Engineer: How does a helical minibinder grip a site made largely of loops and rich in arginine and lysine? The target is an archaeal methionine–tRNA ligase, possibly just one domain of it.

Target sequence: MELYDVSEFWKFDMRVGKVIKAEKLKRTRKLIKLVVDFGKETRTIVTGIADQYNPKDLEGKKFIFVLNLKPKEFSGVKSEGMLIVAEEENGKVYLLPVPEEVPVGTKVW

Starting binder, 94 residues: QSLSSQVEEILKDPGPESKEEALKLMEDVEKEIEKFEPTDKQRKKYKELLEEFESLDFNNANEEIVDKAYVVFSELFDLLEKAEETAFWRKLNQ

Folding the sequences together gives this model.
Amino acid sequence: MELYDVSEFWKFDMRVGKVIKAEKLKRTRKLIKLVVDFGKETRTIVTGIADQYNPKDLEGKKFIFVLNLKPKEFSGVKSEGMLIVAEEENGKVYLLPVPEEVPVGTKVW
Amino acid sequence: QSLSSQVEEILKDPGPESKEEALKLMEDVEKEIEKFEPTDKQRKKYKELLEEFESLDFNNANEEIVDKAYVVFSELFDLLEKAEETAFWRKLNQ
Repeated sequence: MELYDVSEFWKFDMRVGKVIKAEKLKRTRKLIKLVVDFGKETRTIVTGIADQYNPKDLEGKKFIFVLNLKPKEFSGVKSEGMLIVAEEENGKVYLLPVPEEVPVGTKVW
Repeated sequence: QSLSSQVEEILKDPGPESKEEALKLMEDVEKEIEKFEPTDKQRKKYKELLEEFESLDFNNANEEIVDKAYVVFSELFDLLEKAEETAFWRKLNQ
């Protein structure tokens, strides 16, 4: 197993965001479009978990996101980050909600 | 030109010719997937997506047929990303 300096970890900007809107993307089986509030900005982020979760399971809740990833386009929707989830080897996904008292935009390390 | 943009161009005027163009794009994506030495499960998923696409009647294309075609390509692009991710982790564990 290759080990990395902790400085490599600090390159990634991870923050608490609140999902203010979630909707299943048309013309896909798994994609949910999220509108995520980070306090100083709002971003659109796409996640591929609609086969296991409804948009309502995410709406109104806080999660951890990675923000400084190169944008990707999914069915004409630009995704500017990545939702952090836990996934088993069999593909079962677990949401990792952040406590409501944590302010949006809080740095995650 | 992104793969998403290519699909959009092919499917904006759906018909037998656009079906053939889409099948050629699927084949090109399959070649990219194969460069990552996909698992047997990933190869099976490609075949299922191809069969699903081939079943679409582009001689009588409507919004529903176009929607189903987009679904197939969305799944195909996910498969490519998964194959690349699998190859990346295999390389890191060497």

Analyst: Those long side chains offer both positive tips and hydrocarbon stems. The binder's fourth helix lies against the target's Arg27, Thr28 and Arg29 loop and reaches Lys72 on a strand, while its third helix also meets Arg29. All the structures and outcomes here come from computation, and none has been checked by experiment.

Engineer: What does Ser4→Tyr do in the binder's first helix? The serine only grazes target Glu73, Ser75 and Gly76.

Analyst: This design is predicted to bind more tightly and becomes the incumbent, the base for subsequent replacements. Tyr4 rests against Ser75 and Gly76, probably filling space that serine cannot reach, although binder Val71 loses a backbone hydrogen bond to target Arg27.

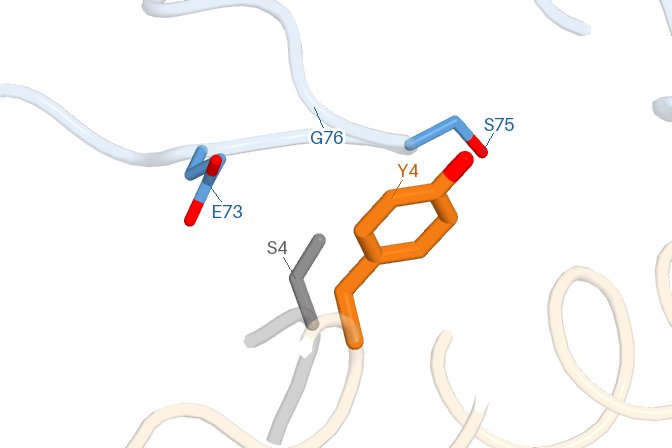
Ser4→Tyr, with the old side chain gray, the new one orange, and target Glu73, Ser75 and Gly76 blue. Only one of the repeated predictions is pictured each time, with dashes for its possible hydrogen bonds; only those that persist from model to model count as bonds in the text.

Engineer: In the fourth helix, Tyr70 lies against target Arg27. What about Tyr70→Glu?

Analyst: Predicted affinity is far lower, and no reliable bound arrangement emerges. An opposite charge apparently cannot substitute for the broad surface a ring offers arginine.

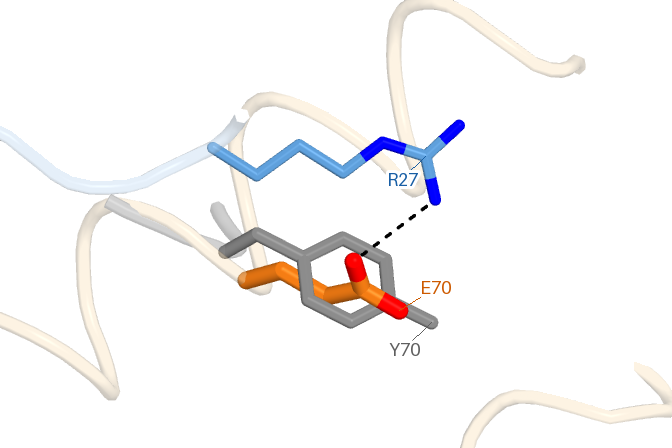
Tyr70→Glu beside target Arg27.

Engineer: Farther along that helix, Glu81 forms a salt bridge with target Lys72. How does Glu81→Val fare?

Analyst: It is predicted to weaken binding greatly. Valine makes no lasting contact with the target, which suggests that the charge pair matters.

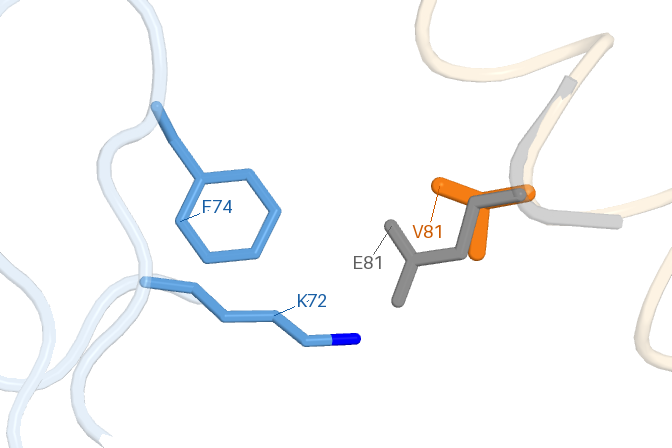
Glu81→Val with target Lys72 and Phe74.

Engineer: And Glu52→Gln, where the third helix makes a salt bridge to target Arg29?

Analyst: The design is predicted to bind much more weakly, and its placement becomes uncertain. Glutamine is about the same size but neutral, so the missing charge is the likely cause.

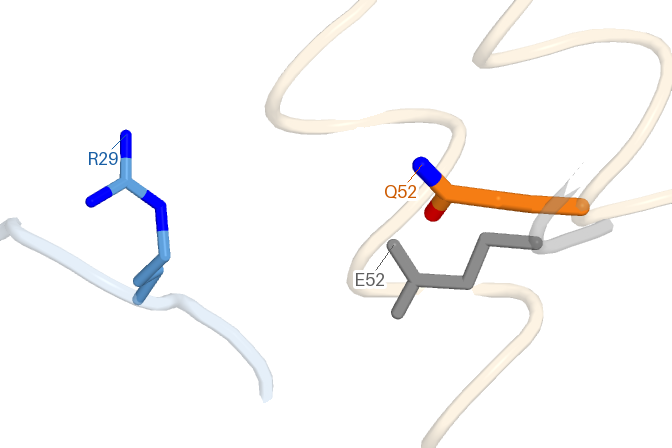
Glu52→Gln near target Arg29.

Engineer: Back at the bridge to target Lys72, what happens with Glu81→Asp?

Analyst: Predicted affinity is higher, so Asp81 joins Tyr4 in the incumbent. The salt bridge persists. A shorter acid may give up less freedom on binding, though the contacts alone do not explain the gain.

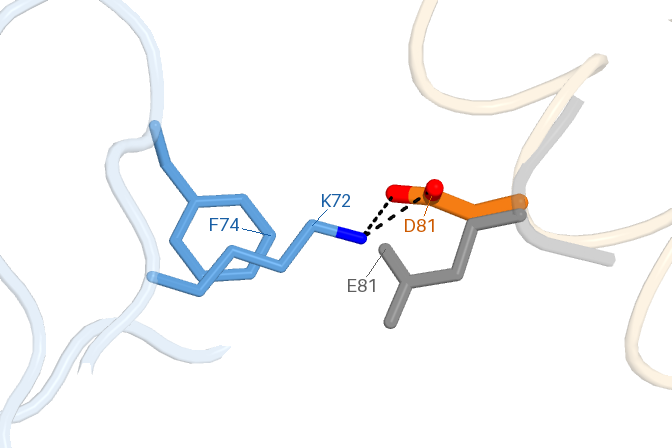
Glu81→Asp with target Lys72 and Phe74.

Engineer: Glu75, in the fourth helix, rests against target Arg29. What does Glu75→Tyr give?

Analyst: Much weaker predicted binding, with no dependable model of the complex. The ring may be too bulky here, or the negative charge may be missed.

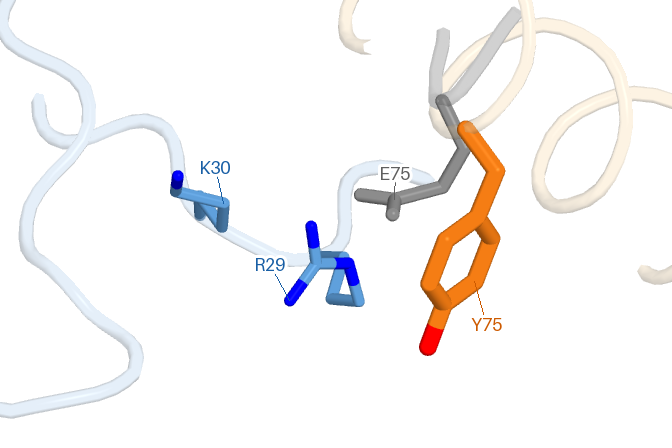
Glu75→Tyr beside target Arg29 and Lys30.

Engineer: Glu63, early in the same helix, has no consistent target contact. What about Glu63→Lys?

Analyst: This replacement is predicted to weaken binding. Lysine finds no steady partner either, so direct contacts offer no explanation. Longer-range repulsion from the positive site is one possibility.

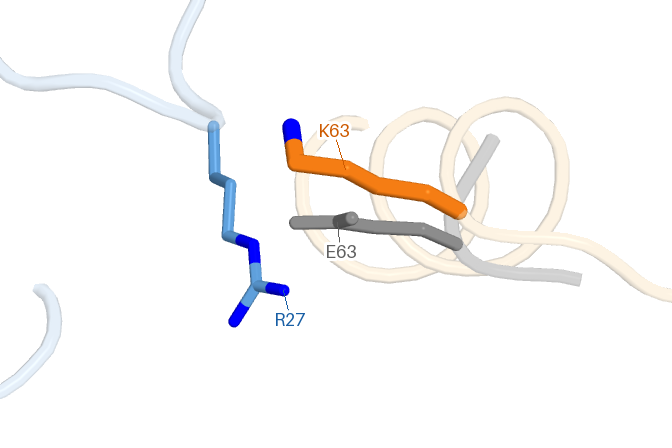
Glu63→Lys shown with target Arg27.

Engineer: How does Glu75→Leu do, again where the glutamate meets target Arg29?

Analyst: Predicted affinity is far lower, and the binder cannot be placed with confidence. Since leucine and tyrosine both fare poorly, loss of the acid seems a better explanation than ring bulk alone.

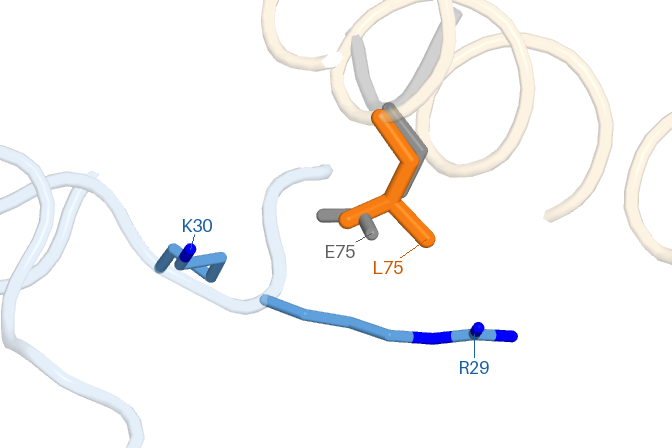
Glu75→Leu beside target Arg29 and Lys30.

Engineer: Binder Tyr4 covers target Ser75 and Gly76. What follows from Tyr4→Gly?

Analyst: The design is predicted to bind far more weakly. Glycine keeps no stable contact, and a new salt bridge from binder Lys82 to target Glu87 evidently does not compensate. Lost packing is the likely cost, and glycine may also loosen the helix.

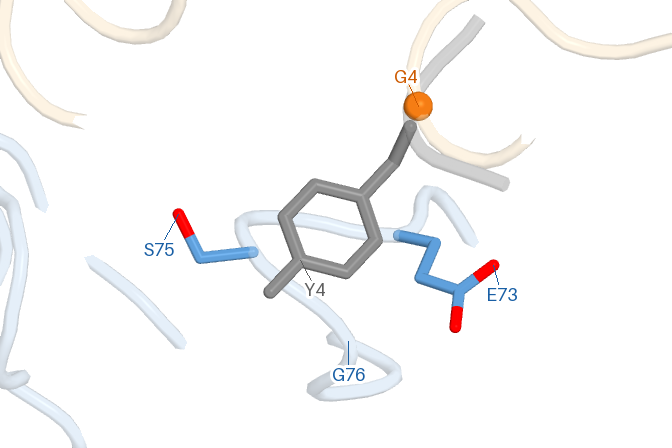
Tyr4→Gly with target Glu73, Ser75 and Gly76.

Engineer: With Asp81 now present, what does Tyr70→Glu do at the contact with target Arg27?

Analyst: It is again predicted to weaken binding sharply, leaving the bound arrangement unresolved. The preference for tyrosine appears to hold with either acid at binder position 81.

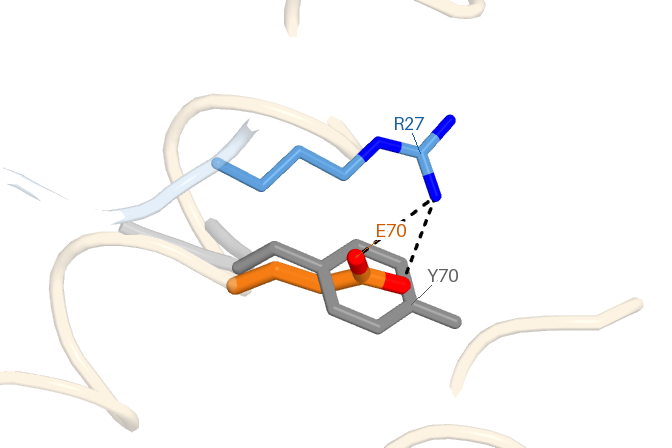
Tyr70→Glu next to target Arg27.

Engineer: And Tyr70→Ile, exchanging the ring on target Arg27 for a branched hydrocarbon?

Analyst: Predicted affinity is much lower. Isoleucine still touches Arg27, while binder Tyr4 trades its contact with target Gly76 for one with Phe74. Hydrophobic contact alone seems insufficient, perhaps because arginine's flat charged group pairs better with an aromatic face.

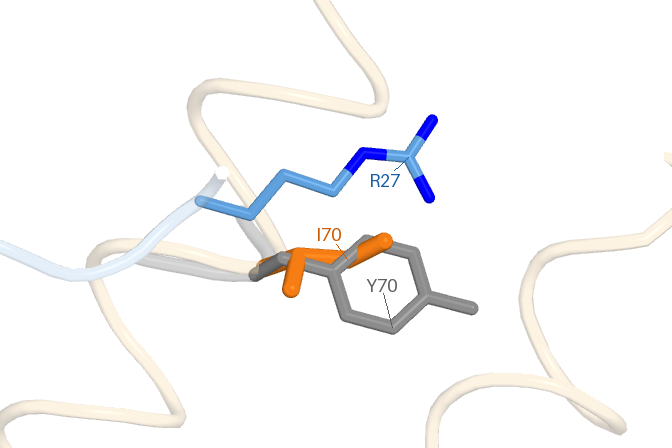
Tyr70→Ile next to target Arg27.

Engineer: What about Glu75→Asp, shortening the side chain that lies on target Arg29?

Analyst: That is predicted to strengthen binding, and the incumbent now carries Tyr4, Asp75 and Asp81. Aspartate keeps the packing and adds a salt bridge to Arg29, probably because the shorter chain positions its charge better. Elsewhere, binder Val71 gains contact with target Thr28, and binder Ser2 loses a hydrogen bond to target Glu73.

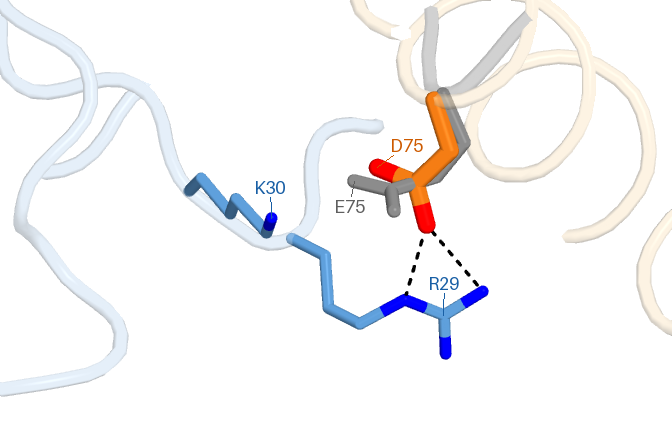
Glu75→Asp beside target Arg29 and Lys30.

Engineer: Asp67, in the fourth helix, both presses against target Arg27 and pairs with its charge. How does Asp67→Trp fare?

Analyst: It is predicted to bind much more weakly, with no trustworthy placement on the target. The replacement removes a charge and adds considerable bulk, and either could be responsible.

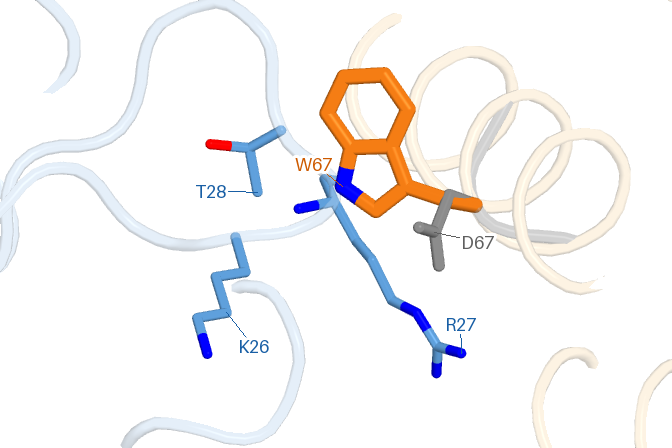
Asp67→Trp overlaid on the incumbent's pose, with target Lys26, Arg27 and Thr28.

Engineer: One turn along, the incumbent's Val71 touches target Arg27, Thr28 and Arg29, and its backbone hydrogen bond to Arg27 is present again. What does Val71→His do?

Analyst: Predicted affinity drops steeply, and the complex has no well-defined arrangement. A larger, more polar ring may fit poorly so close to the loop.

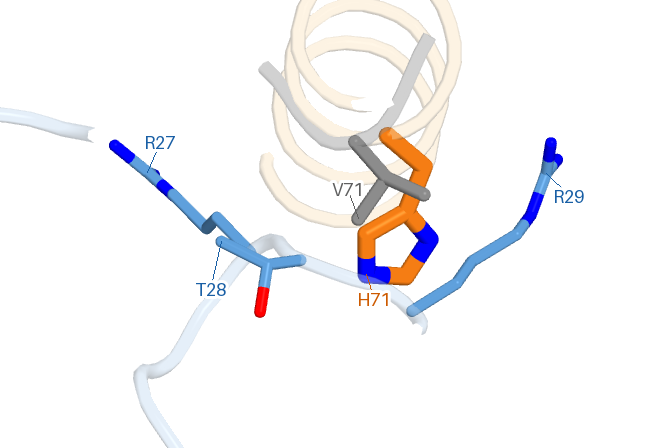
Val71→His with target Arg27, Thr28 and Arg29.

Engineer: And Val71→Asp, facing those same three target residues?

Analyst: This is predicted to weaken binding greatly. Aspartate touches Thr28 and Arg29 and hydrogen-bonds to the Thr28 backbone, and binder Ser74 also gains a hydrogen bond to Thr28. However, position 71 loses its hold on Arg27, and binder Asp67 and Asp75 lose their packing against Arg27 and Arg29, respectively. The new bonds probably cannot repay the lost fit and the cost of stripping water from a charge.

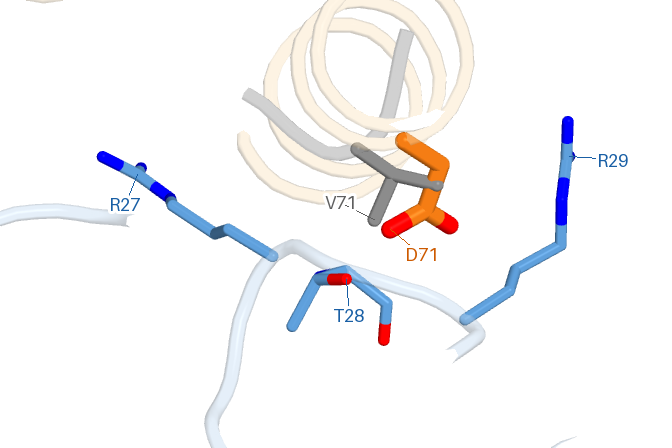
Val71→Asp with target Arg27, Thr28 and Arg29.

Engineer: Tyr4→Phe removes the hydroxyl from the ring over target Ser75 and Gly76. What is the effect?

Analyst: Predicted affinity is about the same, and the incumbent keeps tyrosine. Phenylalanine covers the same two residues, suggesting that the ring supplies the benefit and the hydroxyl adds little.

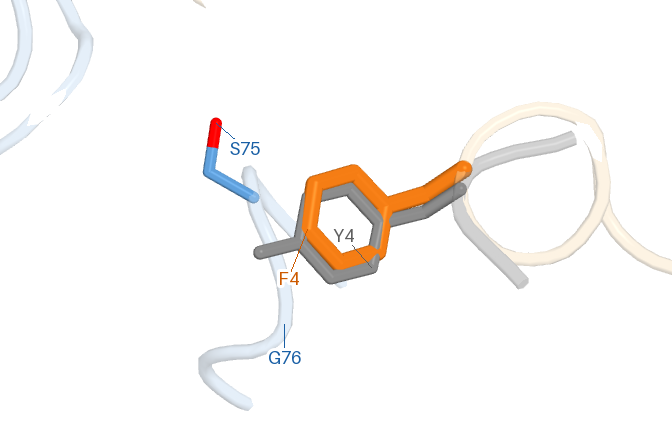
Tyr4→Phe beside target Ser75 and Gly76.

Engineer: What about Val71→Tyr, where valine sits against the target loop from Arg27 to Arg29?

Analyst: The design is predicted to bind more weakly, though the drop is smaller than with histidine or aspartate. Tyrosine touches all three residues, but the backbone hydrogen bond disappears, as does the packing by binder Asp67 and Asp75. Its ring may preserve some nonpolar contact while crowding the loop away from the helix.

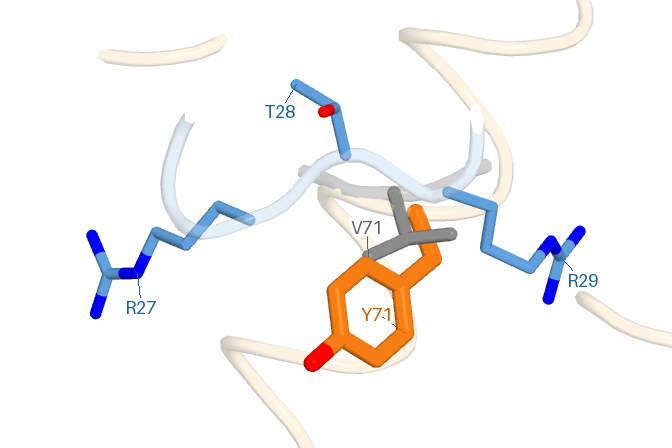
Val71→Tyr with target Arg27, Thr28 and Arg29.

Engineer: How does Tyr70→Gln do, with a neutral amide replacing the ring on target Arg27?

Analyst: Predicted affinity is far lower. Glutamine touches Arg27 and hydrogen-bonds to it, but binder Tyr4 loses its packing with target Gly76, and binder Asp75 with target Arg29. Alongside glutamate and isoleucine, this points to a need for tyrosine's broad ring.

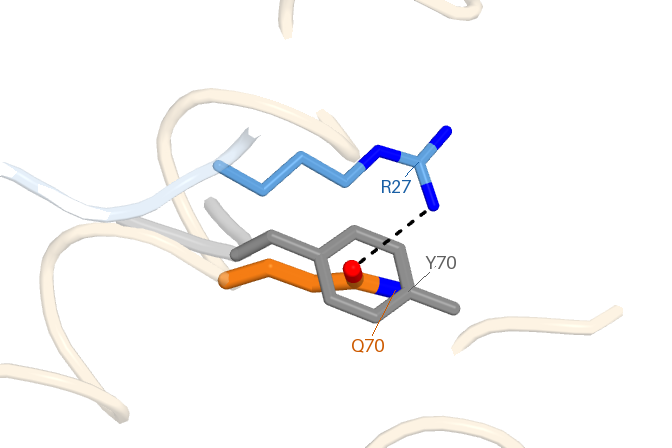
Tyr70→Gln next to target Arg27.

Engineer: Ser74, in the fourth helix, sits against target Thr28. What does Ser74→Arg give?

Analyst: Binding is predicted to be much weaker, and no convincing complex results. Arginine may be too large for the space, and it brings positive charge toward an already positive loop.

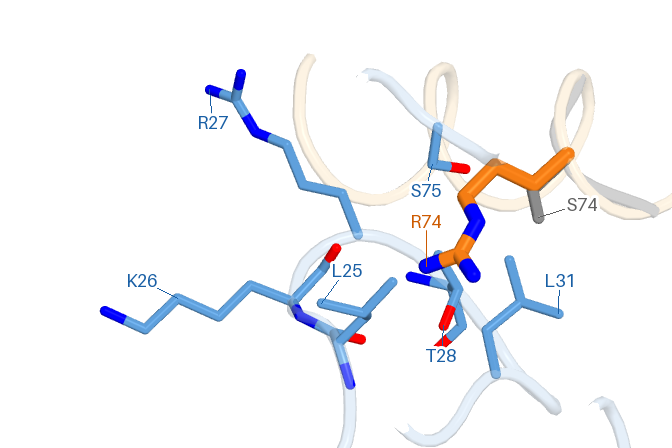
Ser74→Arg overlaid on the incumbent's pose, with target Leu25, Lys26, Arg27, Thr28, Leu31 and Ser75.

Engineer: Which design ranks highest overall?

Analyst: The one with Ser4→Tyr + Glu75→Asp + Glu81→Asp. It is predicted to bind far more tightly than the starting binder, and its interface is modelled with confidence.

Its sequence: QSLYSQVEEILKDPGPESKEEALKLMEDVEKEIEKFEPTDKQRKKYKELLEEFESLDFNNANEEIVDKAYVVFSDLFDLLDKAEETAFWRKLNQ

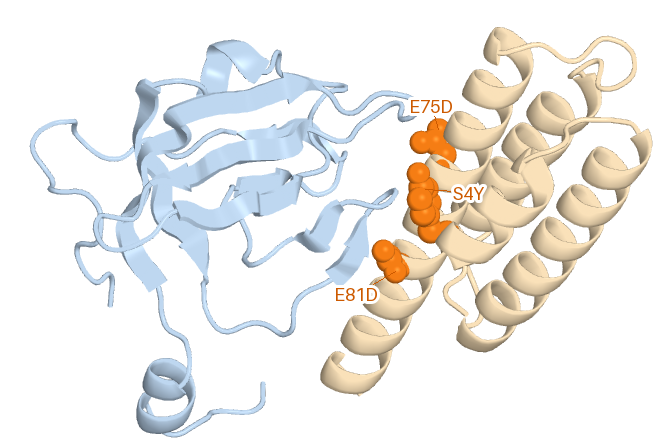
The final complex, with the target pale blue, the binder pale orange, and the side chains that differ from the start as orange spheres.

Engineer: So what does this target want from a binder?

Analyst: The predictions favor acids placed to meet its positive side chains: binder Glu52 and Asp75 with target Arg29, Asp67 with target Arg27, Asp78 with target Lys30, and Asp81 with target Lys72. Aspartate is preferred to glutamate at 75 and 81. Asp78 is never varied, so its contribution is uncertain.

Among those charges, the predictions favor a close fit: binder Tyr70 against target Arg27, a compact nonpolar valine at 71 against the loop, and a small serine at 74 beside target Thr28. An aromatic ring at binder position 4, either tyrosine or phenylalanine, adds a second patch over target Ser75 and Gly76.

They disfavor removing the interface acids, adding positive charge at 63 or 74, and putting bulky residues at 67, 71 or 74. They also disfavor acids at 70 and 71, where shape appears to matter more than opposite charge, even against so positive a site.